# Reading a nanobody interface on a transposase family protein

A phenylalanine projects from a helix of the target, a transposase family protein from Actinospicaceae. On one side of it runs a short strand, on another lie loops, and arginines dot the surrounding surface. How should a nanobody meet such a mixture? Every structure and every change in binding described here is a computed prediction, and none has been measured.

The target sequence is: MYAYCVTLDVPRDLVLYVSRLLHQERVRRGTRRRTRLLTCFRQAVFVIAWLRDNPDVERLGAGFGLSRATAYRYRDEGIAVLADQAPGLCEALERAKQE

The starting nanobody is: QVQLQESGGGLVQAGGSLRLSCTASGRTSSIDRMGWFRQAPGKDREFVAAIDWRDGPTDNAGSVKGRFTISRDNAKNTVYLQMNSLKPEDTAVYYCAAIFLEDGGWVRLRKYWGQGTQVTVSS

Modelled complex:
Amino acid sequence: MYAYCVTLDVPRDLVLYVSRLLHQERVRRGTRRRTRLLTCFRQAVFVIAWLRDNPDVERLGAGFGLSRATAYRYRDEGIAVLADQAPGLCEALERAKQE
Amino acid sequence: QVQLQESGGGLVQAGGSLRLSCTASGRTSSIDRMGWFRQAPGKDREFVAAIDWRDGPTDNAGSVKGRFTISRDNAKNTVYLQMNSLKPEDTAVYYCAAIFLEDGGWVRLRKYWGQGTQVTVSS
Repeated sequence: MYAYCVTLDVPRDLVLYVSRLLHQERVRRGTRRRTRLLTCFRQAVFVIAWLRDNPDVERLGAGFGLSRATAYRYRDEGIAVLADQAPGLCEALERAKQE
Repeated sequence: QVQLQESGGGLVQAGGSLRLSCTASGRTSSIDRMGWFRQAPGKDREFVAAIDWRDGPTDNAGSVKGRFTISRDNAKNTVYLQMNSLKPEDTAVYYCAAIFLEDGGWVRLRKYWGQGTQVTVSS
């Protein structure tokens, strides 16, 4: 039995910021409870990982236990919520890059 | 540490069914999601299905949707993959995975693999 660790470290404050935006978007869309495969917190980690490294979306999504279709949908939702937050987006991206 | 033990692989005729099991032991309380991946000879490991360990939402790769069903038994720390209508293209080593999300000053994603179980589908 082999343990394999894929380390993906992101600052918690950045995750909480993006998570709040995703939550507001789910409320705006009328997303029903228990219809999403990831919590907003987990989706935030996924989106930030994509922003930092721009990996293949399907392969990144598989690491979070997502199908290709779900991975693209959750990434695109992340882009949409961040696009509306220009000042906060710039700060968040700069913080993530200074790893 | 978590340990994953797969079972249920084998040889089956096309159109047949198999049920894979994966039992987790060790530090299982922090498991976020569990899933199945597969790797055919000469190909990259690909996603098959995953299930949320607490709430139960599932996701499946398009190539197995409608044929494979993932389920769980948390009392036994076990995830199952029911594979129906098997095709020769499903032949692969099937790996169980456990995904942890650690929340501290930094948020960390970790993934653990089992050793795999061979599934062979003959025509």

Residues are numbered sequentially along each chain, without an antibody numbering scheme. In the starting model, the nanobody's CDR3 loop follows the target's strand and reaches the phenylalanine, Phe64. CDR1 faces target Arg42, while CDR2 and the framework cover the region around target Gly65. Each trial alters the parent sequence, meaning the best nanobody so far, and is compared with it.

## Around the target's Arg42 and Arg12

Does D32T, in CDR1, weaken binding? Yes, the prediction is far worse. The nanobody's Asp32 lies against target Arg42 and forms a salt bridge with it, whereas the threonine variant yields no reliable model of the complex. Threonine is uncharged, so losing that pairing is a likely cause. Asp32 stays.

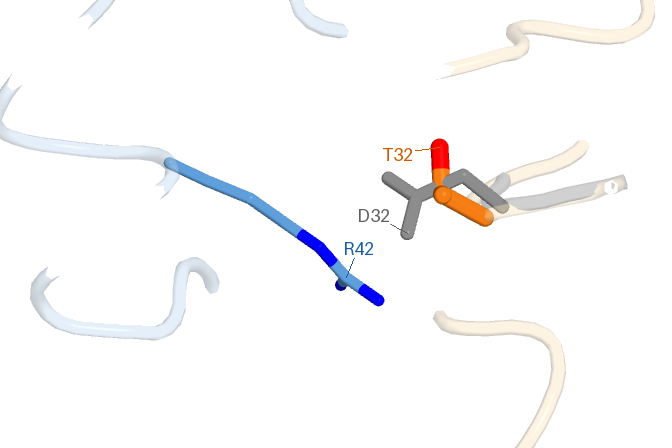
D32T beside target Arg42, with the old side chain gray, the new one orange and the target's residues blue. Each close-up shows one of several predicted models, with close polar atoms joined by dashes; the text goes by what most predictions agree on, which may be fewer bonds.

Suppose we can afford only variants that improve binding: does L101F, in CDR3, qualify? It does; predicted binding goes up. Leu101 rests on target Phe41 and Arg42, while phenylalanine keeps Arg42 and exchanges Phe41 for Phe64. A flat, nonpolar ring may fit better between an arginine and another aromatic ring. Although the nanobody's Val107 loses touch with target Val15, this variant becomes the parent sequence.

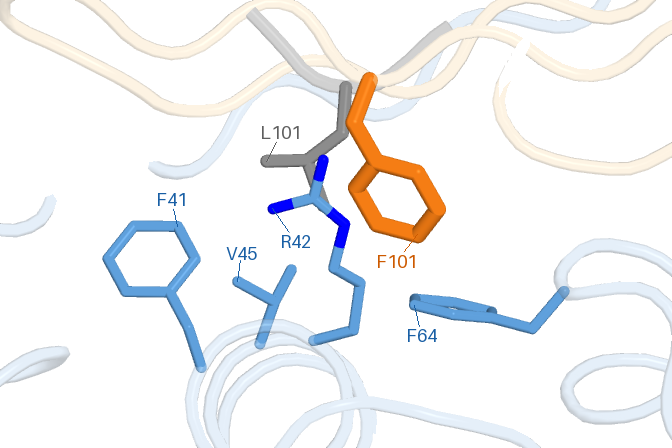
L101F with target Phe41, Arg42, Val45 and Phe64.

Would G105Y, also in CDR3, be preferred over the parent sequence? No; neither is predicted to bind better. Gly105 only grazes target Val10 and Arg12. Tyr105 forms a main-chain hydrogen bond with Arg12, but that needs no ring, and glycine makes it in the starting model. New contacts from the nanobody's Tyr112 and Gln115 to target Ala3 and Met1 bring no evident gain. Glycine stays.

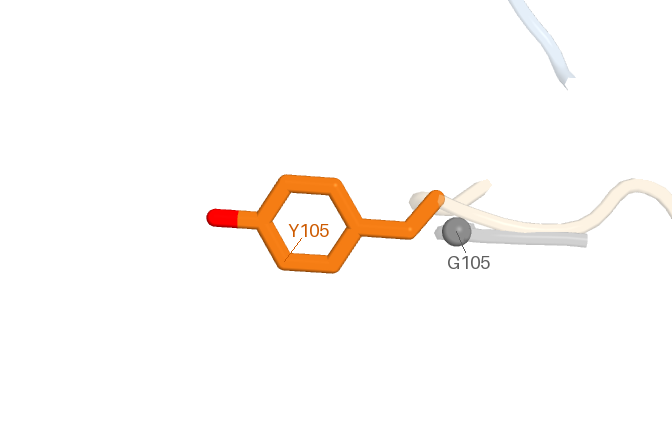
G105Y, with no target residue close enough to be drawn.

## CDR2 and the target's loops

Does D55E weaken binding? No, it is predicted to strengthen it. The nanobody's Asp55 hardly reaches target Arg34, while glutamate forms a salt bridge with it. The charge is unchanged, so the extra methylene probably supplies the missing reach. Glu55 joins the parent sequence.

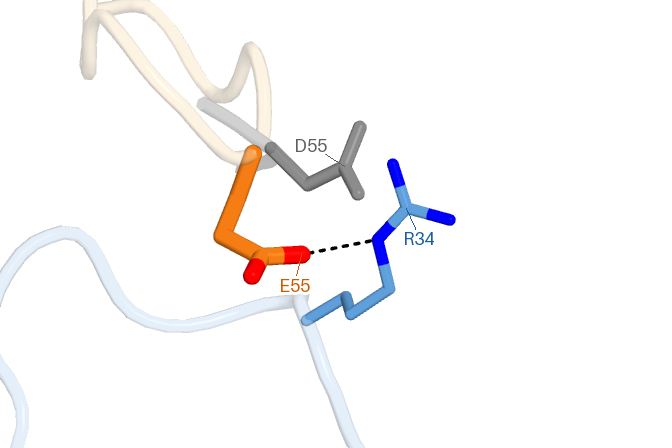
D55E beside target Arg34.

If only improvements are worth keeping, does A50D qualify? It doesn't; predicted binding falls sharply. The nanobody's Ala50 sits against target Gly65, and with aspartate there the complex cannot be modelled with confidence. Contact with a glycine means a close approach to the main chain, which probably leaves little room for a larger group, especially a charged one. Alanine stays.

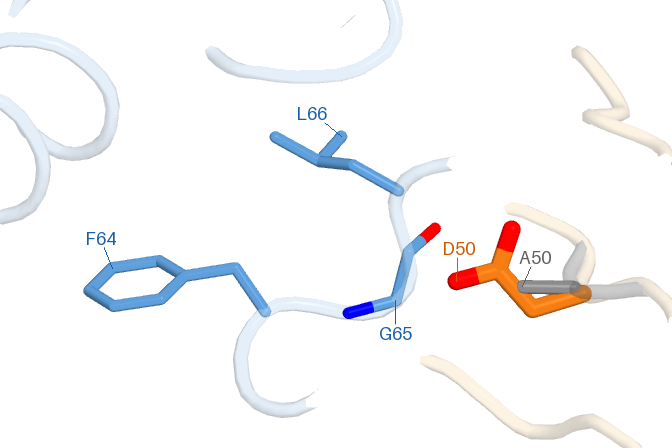
A50D laid onto the earlier design's pose, with target Phe64, Gly65 and Leu66.

## CDR3 along the strand and helices

Would a variant with R108F and R110G be preferred over the parent sequence? No, the parent is predicted to bind better. Phe108 keeps the arginine's contact with target Val6 and adds Phe64, while Gly110 gives up a faint touch on target Tyr4 and Cys5.

Elsewhere, the nanobody's Phe47 leaves target Ala62, its Asp103 leaves Phe41, and its Gly105 loses the main-chain bond to Arg12. These scattered losses suggest a shifted fit, though neither substitution can be singled out. Both arginines stay.

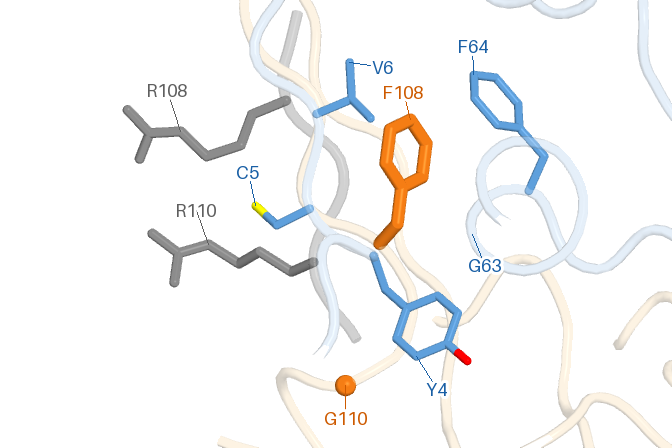
R108F and R110G, with the old binder laid onto the new pose, near target Tyr4, Cys5, Val6, Gly63 and Phe64.

Do L109K and K111I together weaken binding? No, the model has them strengthening it. The nanobody's Leu109 touches target Phe64. Lysine keeps that contact, adds Leu8 and Gly63, pairs its main chain with that of Leu8, and hydrogen-bonds to the backbone of Gly63. Ile111 settles against Gly63, which Lys111 only brushes.

Lysine offers a hydrocarbon stem for packing and an amine tip for bonding, which may suit a spot that combines nonpolar side chains with accessible backbone. The gain belongs to the pair, and both enter the parent sequence.

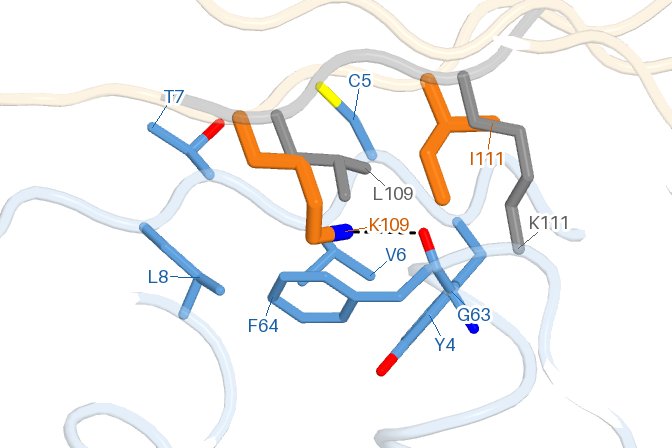
L109K and K111I with target residues Tyr4 through Leu8, Gly63 and Phe64.

On a budget that covers only gains, does K109L with I111L qualify? It doesn't; predicted binding goes down. Leu109 retains only target Phe64, losing the lysine's hydrogen bonds and its packing against Leu8 and Gly63. Leu111 keeps Gly63 and adds Cys5, and the nanobody's Phe101 and Asp103 gain contact with target Val45 and Arg12. The decline is consistent with a useful role for lysine, but position 111 changes too. Lys109 and Ile111 stay.

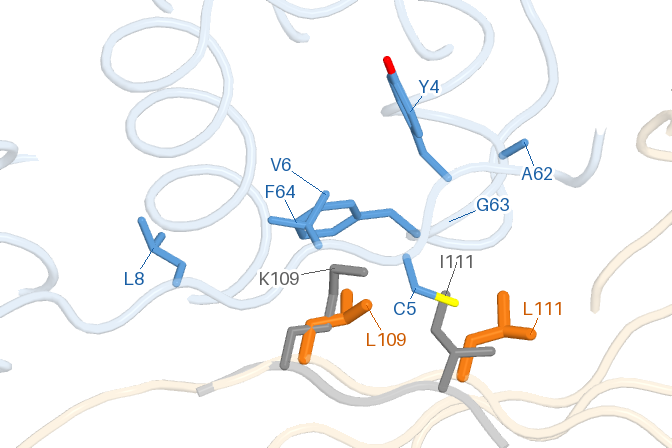
K109L and I111L with target Tyr4, Cys5, Val6, Leu8, Ala62, Gly63 and Phe64.

Would F101H be preferred for engaging the target? No, the parent sequence is predicted to bind far better. Its Phe101 lies against target Arg42 and Phe64, while the histidine variant finds no dependable binding position. Since leucine is tolerated here and histidine is not, nonpolar character seems to matter more than merely having a ring. Phenylalanine stays.

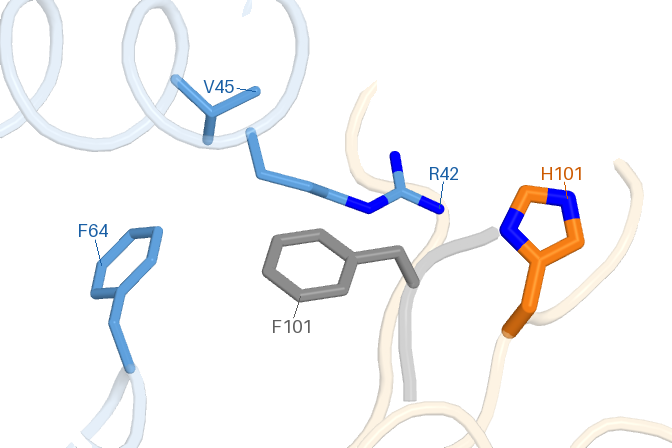
F101H laid onto the earlier design's pose, with target Arg42, Val45 and Phe64.

Does W106F weaken binding? No, predicted binding looks unaffected. Either ring at nanobody position 106 covers target Asp9, Val10 and Pro11, suggesting that tryptophan's extra size adds little on this stretch of strand. With nothing gained, the parent sequence keeps Trp106.

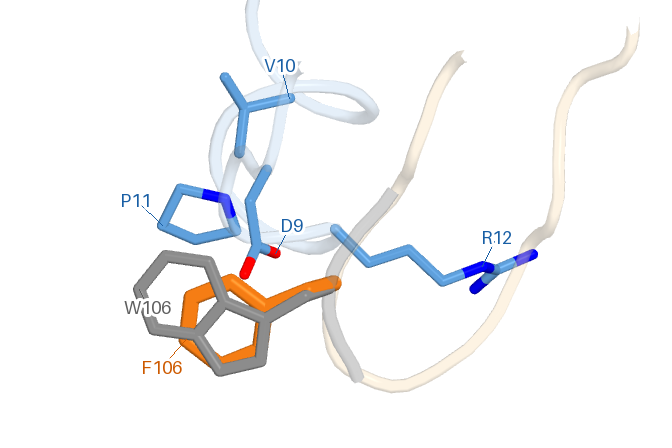
W106F with target Asp9, Val10, Pro11 and Arg12.

## Across the binding loops

If a variant must improve binding to earn its place, does A50V, in CDR2, qualify? It doesn't; predicted binding drops steeply. Valine touches target Gly65 just as alanine does, and the nanobody's Tyr112 even gains target Ala3, so the contacts do not explain the drop. With both aspartate and valine faring badly, limited space is a reasonable inference. Ala50 stays.

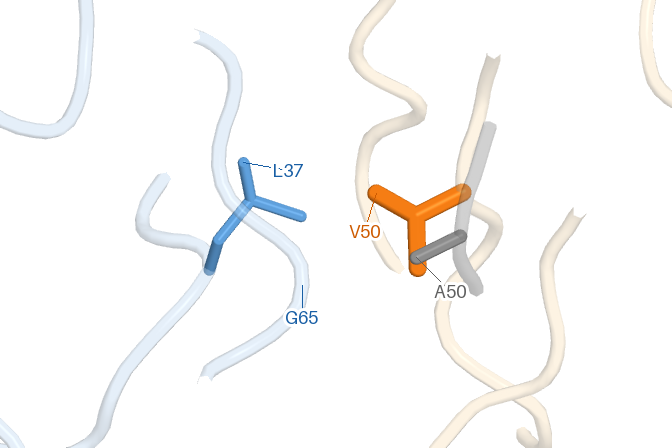
A50V with target Leu37 and Gly65.

Would P57V, in the same loop, be preferred over the parent sequence? No; the two are predicted to bind about equally. The nanobody's Pro57 skims target Arg34, Arg36 and Leu37, whereas valine presses against these and Thr35. Closer contact need not bring a gain, perhaps because this loop is largely polar. Proline stays.

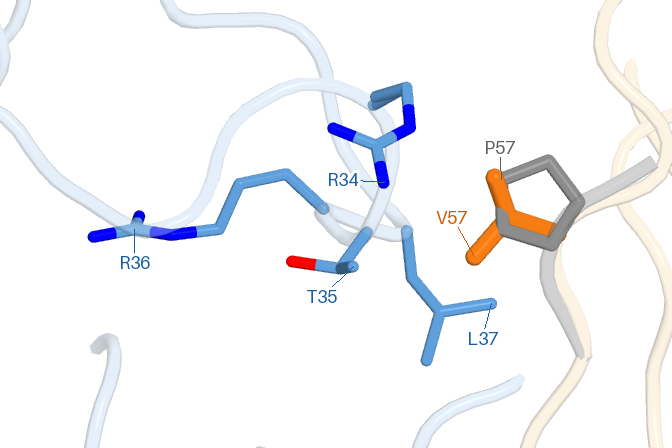
P57V with target Arg34, Thr35, Arg36 and Leu37.

Do D103Y and K109Y, both in CDR3, weaken binding? Yes, the predicted loss is large. Tyr103 keeps contact with target Phe41 but cannot make the salt bridge that Asp103 forms with Arg42 in this parent's model. Tyr109 still touches target Gly63 and Phe64, but loses Leu8 and the lysine's hydrogen bonds. The nanobody's Phe101 gains target Val45.

Lost polar interactions plausibly account for the result, though the trial cannot divide it between the substitutions. Neither is kept.

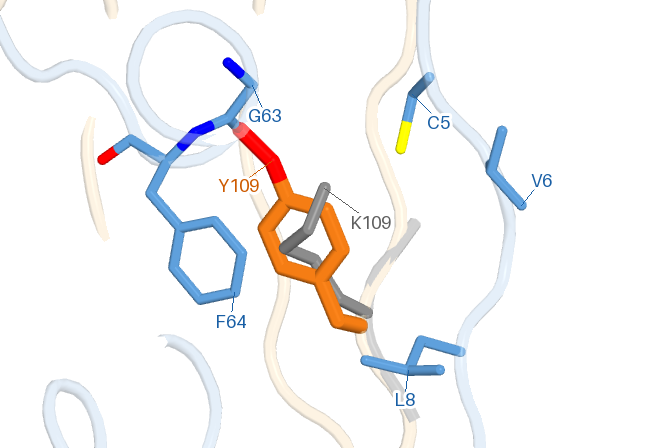
K109Y with target Cys5, Val6, Leu8, Gly63 and Phe64.

With room in the budget only for better binders, does R33I, in CDR1, qualify? It does; predicted binding rises. The nanobody's Arg33 hydrogen-bonds to the backbone of target Leu37, while isoleucine merely grazes target Leu38, Arg42 and Phe64.

The explanation may lie with the neighbors. The nanobody's Asp52 gains a salt bridge with target Arg42, and its Pro57 gains Thr35, although its Arg54 also comes close to the like-charged Arg42. Removing a positive charge may let the nanobody settle better on this arginine-rich surface. Ile33 enters the parent sequence.

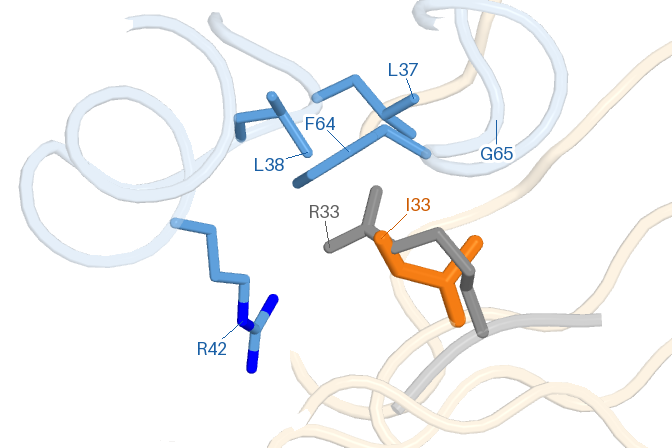
R33I with target Leu37, Leu38, Arg42, Phe64 and Gly65.

Would P57E with F101Y be preferred for engaging the target? No, the parent sequence has the better predicted binding. Glu57 gains a salt bridge with target Arg34 and keeps Arg36, but loses Thr35. Tyr101 keeps target Arg42 and Phe64 but loses Val45.

The nanobody's Val107 also leaves Val45, while its Ile111 loses a main-chain bond to target Cys5 and its Tyr112 no longer touches that residue. A looser CDR3 may outweigh the new salt bridge, but either substitution could be responsible. Both are set aside.

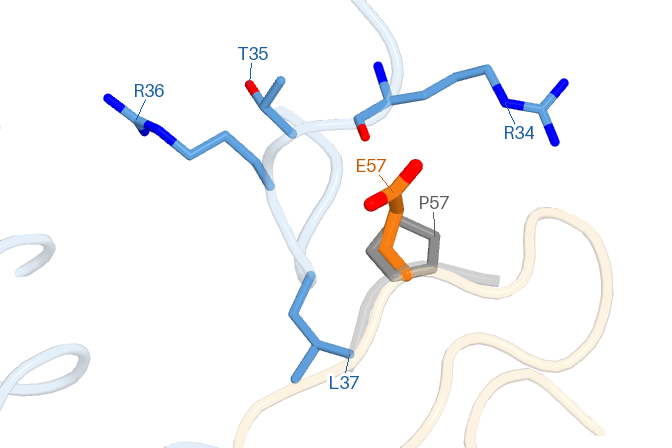
P57E with target Arg34, Thr35, Arg36 and Leu37.

Does D59F, in CDR2, weaken binding? Yes, the prediction is much worse. The nanobody's Asp59 lies against target Ser67 and hydrogen-bonds to its backbone, its side chain and Thr70. With phenylalanine, no credible complex emerges. A bulky ring cannot replace those bonds and may also crowd the site. Aspartate stays.

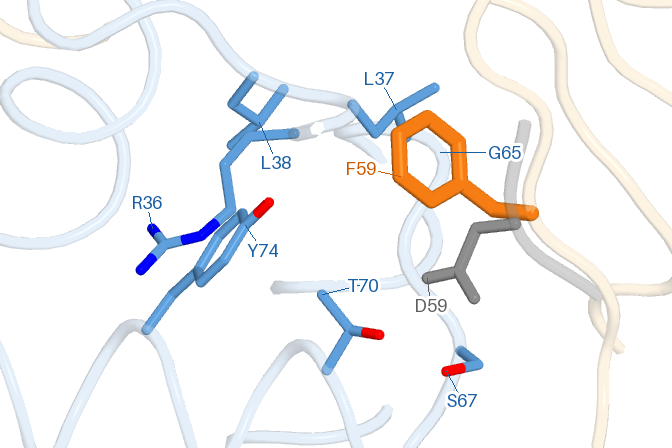
D59F laid onto the earlier design's pose, with target Arg36, Leu37, Leu38, Gly65, Ser67, Thr70 and Tyr74.

## The interface as a whole

The best design carries R33I, D55E, L101F, L109K and K111I. It is predicted to bind far better than the starting nanobody, and its interface is modelled with confidence.

Its sequence is: QVQLQESGGGLVQAGGSLRLSCTASGRTSSIDIMGWFRQAPGKDREFVAAIDWREGPTDNAGSVKGRFTISRDNAKNTVYLQMNSLKPEDTAVYYCAAIFFEDGGWVRKRIYWGQGTQVTVSS

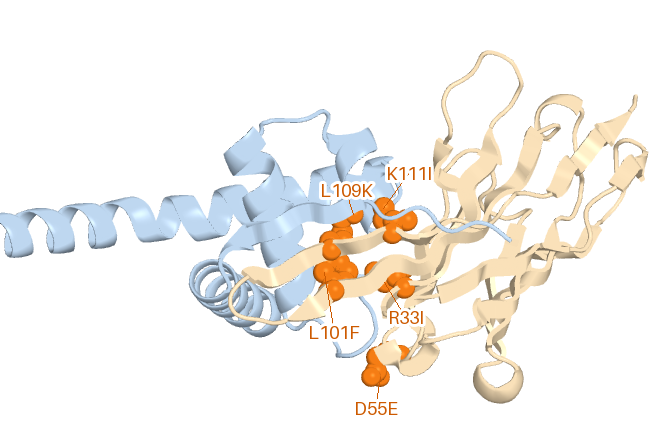
The whole final complex, with the target pale blue, the binder pale orange and the side chains that differ from the start as orange spheres.

What does this target want from a binder? The predictions favor well-placed acidic side chains. The nanobody's Asp32 and Asp52 meet target Arg42, its Glu55 reaches Arg34, and its Asp59 bonds to Ser67 and Thr70. Its Asp103 pairs with target Arg12 in the final model. At nearby position 33, uncharged isoleucine is favored over arginine.

They also favor a CDR3 whose main chain pairs with the target's strand, with a nonpolar ring at nanobody position 101 against target Arg42, Val45 and Phe64. Lys109 and Ile111 are supported as a pair beside target Gly63, and either tryptophan or phenylalanine serves at position 106.

The predictions argue against enlarging the nanobody's Ala50, putting histidine at 101, or giving up the acids at 32 and 59. Replacing Arg108 and Arg110 together, or Asp103 and Lys109 together, is also disfavored with the side chains tried. Tyrosine at 105 and valine at 57 bring no predicted gain, so an added contact is not by itself a reason to keep a substitution.